Student: The target is ribosome-binding factor A from Negativicutes: MSKLRAEKLQALIKQELSNMLLREVKDPRVKFVTITGVEVTNELSYAKIYVSLYGSEKQQEEAWKGLQSCLGYFRTEIAKRIKLRMAPHLSFHKDTSMEYSAHIESILKEIKEKEDHHE

The starting design is a 67-residue minibinder: SEEERRKELLLDILVSWFEKNRVWAEEGDESEETFRTLRNIIDGRKEVARAQGLGDEVDEIVKAFSQ

Structure prediction before any mutation:
Amino acid sequence: MSKLRAEKLQALIKQELSNMLLREVKDPRVKFVTITGVEVTNELSYAKIYVSLYGSEKQQEEAWKGLQSCLGYFRTEIAKRIKLRMAPHLSFHKDTSMEYSAHIESILKEIKEKEDHHE
Amino acid sequence: SEEERRKELLLDILVSWFEKNRVWAEEGDESEETFRTLRNIIDGRKEVARAQGLGDEVDEIVKAFSQ
């Protein structure tokens, strides 16, 4: 499998899923979700969709449940919009690595210290 | 590079939140609470991107969505 072919598919899936979240998803639980990456594996049979969840812990858990309920719909639409013979199986994964990169961690620490002053 | 990809992702994320705000404001069926949350998210994402040295790019995005 070509690395370029997989990377192109990853970009297309990310673009289409992001557009669906923007304009089409009706589930109020998934309003504040951002797709941070797509990884296609197993000769294009699987796509791991990395997401960052915003909001309170409760809002994030509800968003996670909402994303799970939309998997079938997303898979069907991806196949149609990208015109794939066989759509990859989709799975969502929480992308906590963006929150814990060395630079992002320093920014989050600054925000946390400011919030601690308000408590 | 990994750093360049990360910076592009930060800007893509910011743009996506501005797009949500624009689209949902045009449709007019979201709550005031939703738009307050969107503003907080956007402000936070601007701060993150500025801290990465992307202040000029943030300013361009803000300008594009103000028109």

Where do they meet?

Tutor: Around the target's V33, T34 and T36 on a strand, L22 and R23 on a helix, and the loop residues K31, F32, Y54 and M98. The binder's first helix runs from target M98 past T34 to L22, while its second covers F32. These structures and outcomes all come from computation, with no binding measured.

Student: Would you expect I13Y to destabilise the complex?

Tutor: Yes, it is likely destabilised a great deal. Binder I13, on the first helix, rests against target T34. With tyrosine there is no reliable pose, perhaps because the ring is too bulky to fit against the strand.

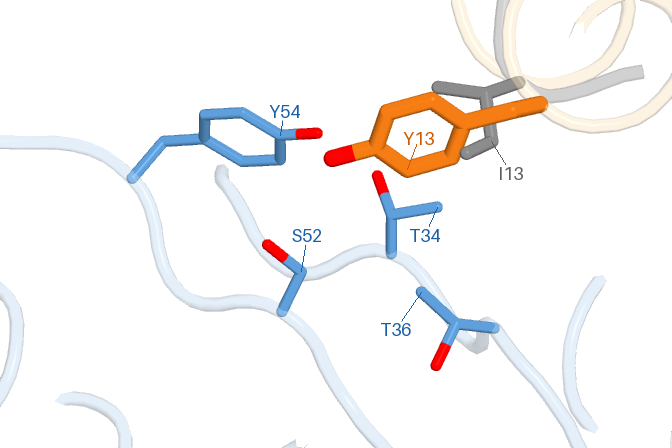
I13Y overlaid on the earlier pose, with the old side chain gray, the new one orange, and target T34, T36, S52 and Y54 blue. In every panel, a dashed line is a polar contact in that particular model; the description keeps to bonds found in a majority of the models.

Student: Does A51V reduce predicted binding?

Tutor: Yes, sharply. A51, on the binder's second helix, has no lasting contact with the target, yet the valine mutant fails to dock convincingly. The contacts don't explain this, though a branched side chain might disturb the binder's own helix packing.

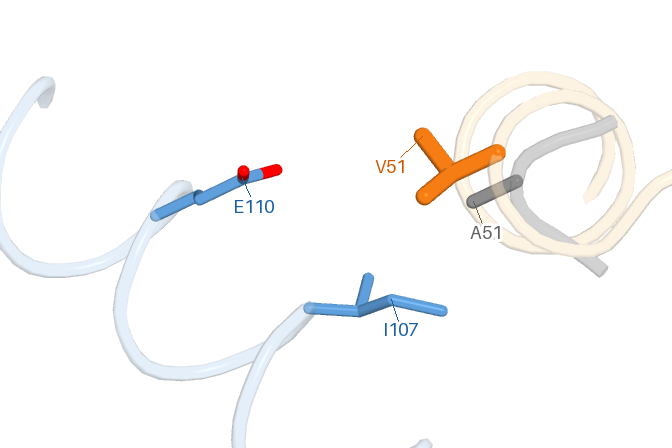
A51V overlaid on the earlier pose, with target I107 and E110.

Student: Is binding impaired by D12E+W17F?

Tutor: Yes, it is predicted to be impaired. On the binder's first helix, D12 grazes target K14, while W17 lies against F32 and Y54 and hydrogen-bonds to T34. The mutant's placement is uncertain. Phenylalanine cannot make that hydrogen bond, which may matter, but this pair doesn't separate the two mutations.

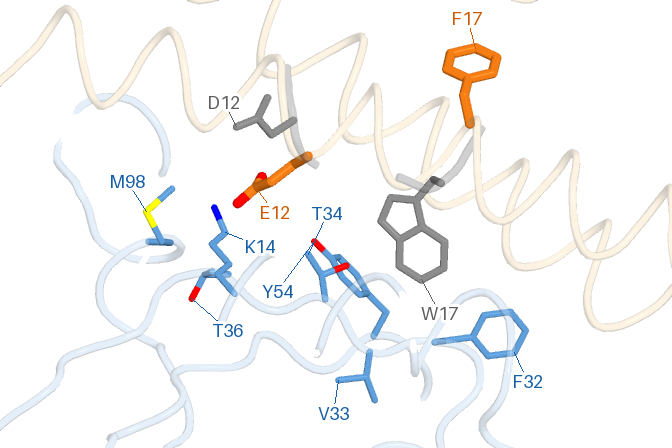
D12E+W17F overlaid on the earlier pose, with target K14, F32, T34 and Y54.

Student: What's your verdict on W17Y: a help, a hindrance, or neither?

Tutor: A major hindrance in the model, with no dependable pose. Tyrosine is aromatic and can donate a hydrogen bond, but its hydroxyl sits differently from tryptophan's ring NH and may be unable to serve target T34.

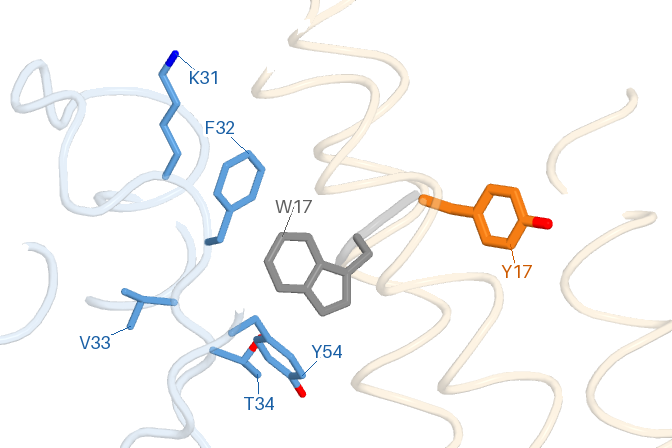
W17Y overlaid on the earlier pose, with target F32, T34 and Y54.

Student: What is the expected outcome of S16N+W17F?

Tutor: Probably much improved binding, and this becomes the running best. Binder S16 has no regular partner, whereas N16 lies against target T34 and hydrogen-bonds to it. F17 keeps a ring on F32, and binder K20 gains a hydrogen bond to the target's V33 backbone. Asparagine plausibly takes over tryptophan's polar role, but the credit belongs to the pair.

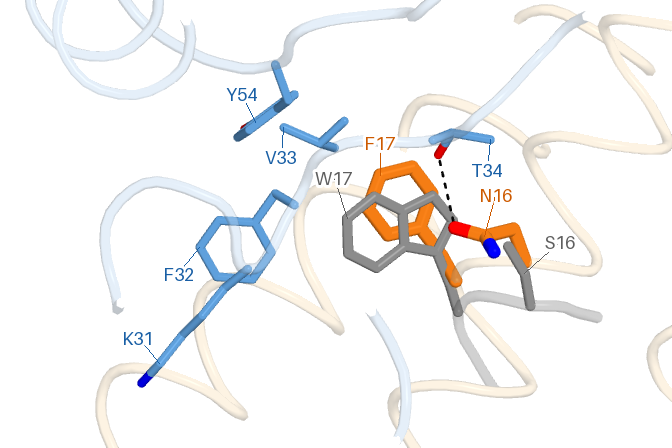
S16N+W17F, with target F32, V33, T34 and Y54.

Student: Would you expect E47A to destabilise that complex?

Tutor: No, it is likely stabilised, so E47A joins the running best. Neither residue at this second-helix position holds a contact with the target, so the interface offers no explanation. Alanine favors helices and might steady the binder itself.

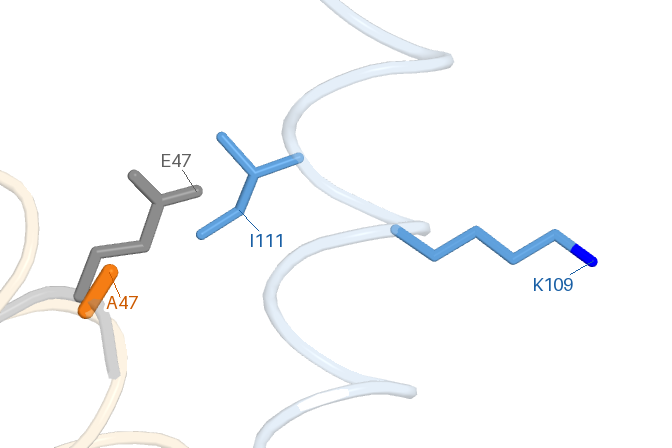
E47A, with target K109 and I111.

Student: Does T37K reduce binding?

Tutor: Yes, the predicted drop is large. Binder T37, on the second helix, sits against target F32, and lysine leaves no trustworthy pose. A positive charge may be poorly accommodated where the binder covers that hydrophobic ring.

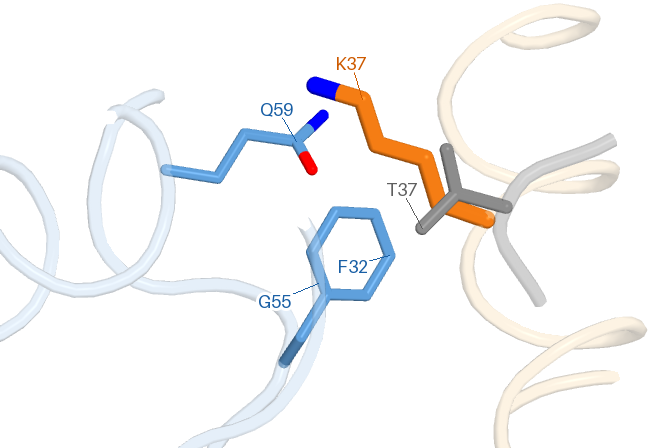
T37K overlaid on the earlier pose, with target F32, G55 and Q59.

Student: Is modelled binding impaired by K20L?

Tutor: Yes, severely. Binder K20 lays its chain on target L22 and hydrogen-bonds to the V33 backbone. Leucine keeps only the packing. Binder W24 gains contact with F32 but loses its bond to the L22 backbone, while binder N16 and R6 lose packing on T34 and M98. I infer that lysine's amino group helps hold the helix in register.

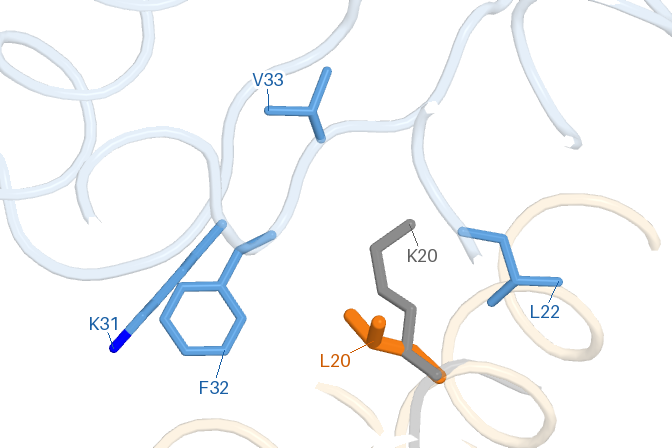
K20L, with target L22, K31, F32 and V33.

Student: And your verdict on E19F+E30V?

Tutor: A serious hindrance, by prediction. Binder E19 only brushes target L22, while E30, in the loop between the binder's helices, forms a salt bridge with target K31. The mutant has no settled pose. Valine cannot keep that bridge, but the new phenylalanine could equally be responsible.

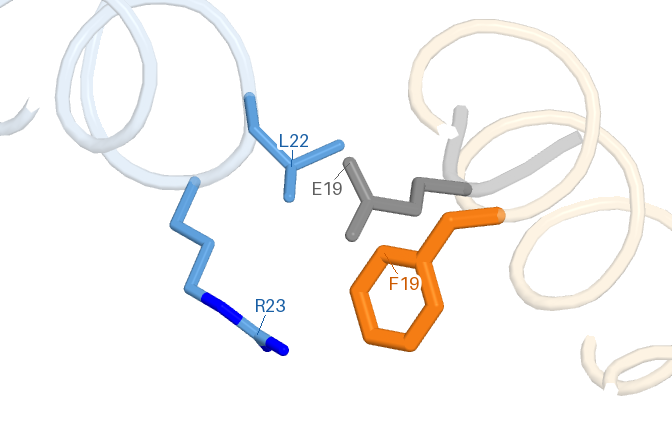
E19F overlaid on the earlier pose, with target L22 and R23.

Student: What is the expected outcome of V23L+R45Q?

Tutor: Probably diminished binding. Leucine at binder position 23 touches target L22 and R23, just as valine does. On the second helix, R45 lies against target Y54, which glutamine scarcely reaches, and binder R6 also loses M98. This mutant alone can't say which mutation costs more.

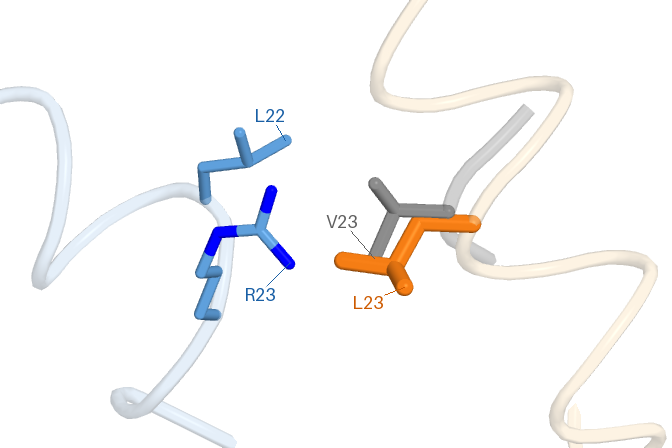
V23L, with target L22 and R23.

Student: Would you expect T37M to destabilise the complex?

Tutor: No, stability likely stays about the same, and we keep T37. Methionine retains the contact with target F32 and extends to G55. Since this long side chain is tolerated, lysine's trouble here seems to be charge more than length.

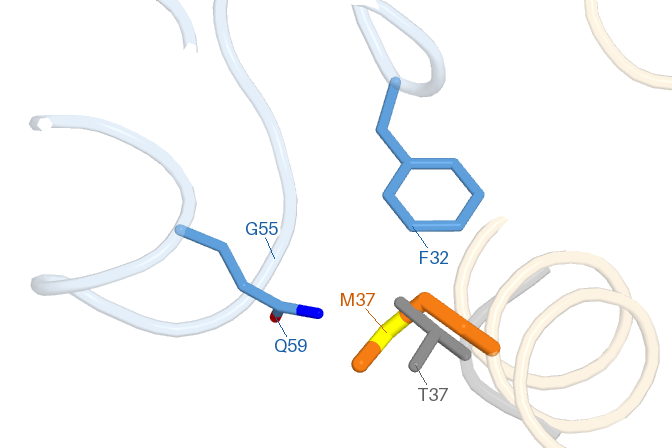
T37M, with target F32, G55 and Q59.

Student: Does R45Q alone reduce binding?

Tutor: No, predicted binding holds, and the running best keeps R45. Glutamine again gives up most of the contact with target Y54, so that contact looks dispensable. This points to V23L, alone or in combination, as the problem in the earlier pair, though its contacts don't show why.

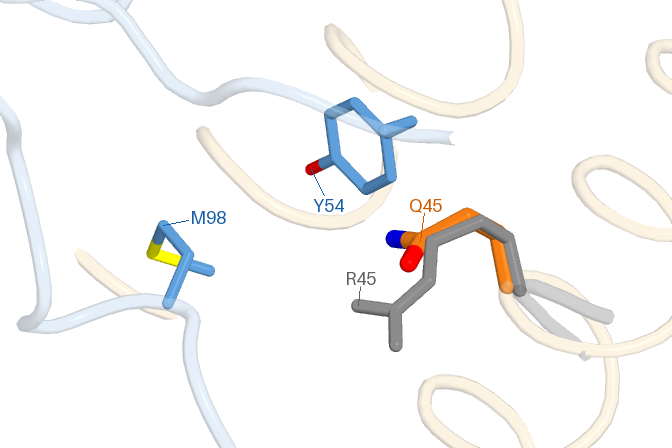
R45Q, with target Y54 and M98.

Student: Is binding impaired by L38K?

Tutor: Yes, heavily, in the prediction. Binder L38 is part of the second helix's hydrophobic cover for target F32, and no credible pose emerges with lysine. As at position 37, burying a charge beside that ring is probably costly.

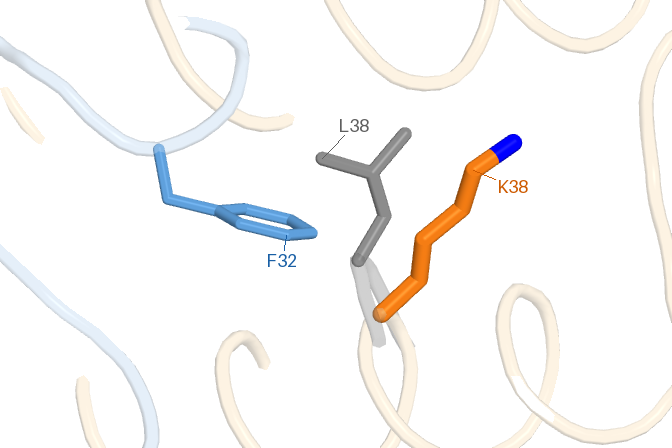
L38K, with target F32.

Student: Is F17S a help, a hindrance, or neither?

Tutor: A large predicted hindrance. In the running best, binder F17 contacts target F32 and Y54. Serine holds neither, and the binder shifts: its N16 loses the hydrogen bond to T34, and its I13 leaves Y54. New contacts, including a salt bridge from binder D12 to target K14, don't compensate. The ring apparently fills space that keeps the neighbors in place.

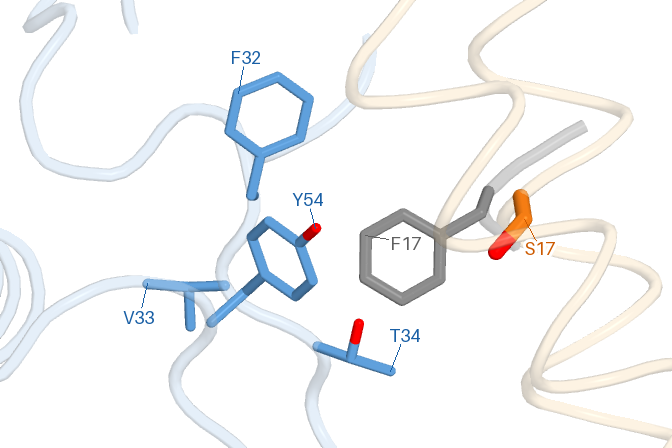
F17S, with target F32, V33, T34 and Y54.

Student: What is the expected outcome of W24Y?

Tutor: Probably unchanged binding, so W24 stays. Tyrosine still rests on target K31 but lacks tryptophan's hydrogen bond to the L22 backbone. Binder K20 picks up K31, while binder V23 loses R23. That hydrogen bond seems expendable, at least with an aromatic ring retained.

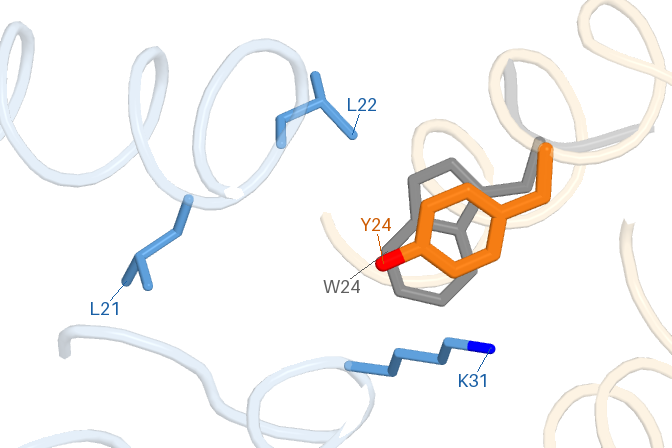
W24Y, with target L21, L22 and K31.

Student: Would you expect D12E by itself to destabilise the complex?

Tutor: No, the complex is likely stabilised, and the mutation is kept. Binder D12 hardly reaches target K14, whereas glutamate, longer by a methylene, forms a salt bridge with it. This suggests that the earlier D12E+W17F suffered from losing tryptophan without N16 to bond to T34, although the backgrounds differ.

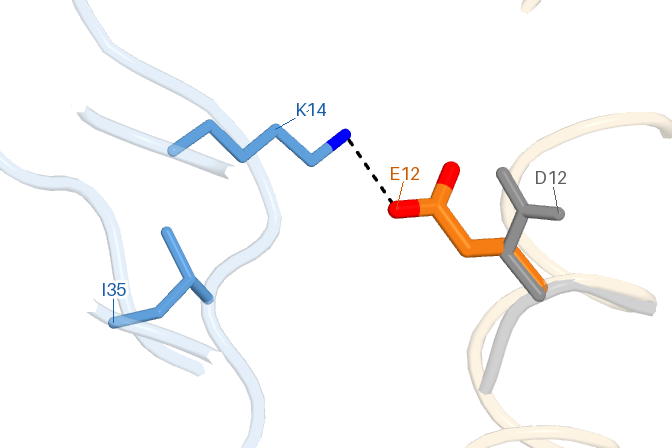
D12E, with target K14 and I35.

Student: Which design is best overall?

Tutor: The one carrying D12E+S16N+W17F+E47A, which has a confidently modelled interface and is predicted to bind far better than the start: SEEERRKELLLEILVNFFEKNRVWAEEGDESEETFRTLRNIIDGRKAVARAQGLGDEVDEIVKAFSQ

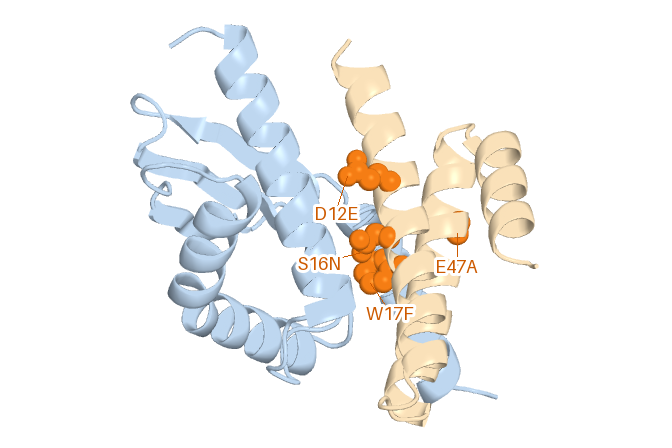
The whole final complex, with the target pale blue, the binder pale orange and the side chains that differ from the start as orange spheres.

Student: So what does this target want from a binder?

Tutor: The predictions favor a hydrophobic cover for target F32 and Y54, built from binder F17, L38 and I41, with uncharged threonine or methionine at 37. Alongside it, binder I13 packs on target T34, Y54 and M98, and L9 and L10 add to the cover of M98.

Around that core they favor polar groups with the right reach: binder N16, paired with F17, for target T34; K20 for the V33 backbone; and E12 for K14. Binder E30 is worth keeping for target K31, though its contribution is never isolated. Alanine is preferred at binder positions 47 and 51, while 24 tolerates tyrosine and 45 glutamine.

They disfavor lysine at 37 or 38, tyrosine at 13, serine at 17, leucine at 20 and probably leucine at 23. Tyrosine at 17 also fares badly, though it is seen only without N16.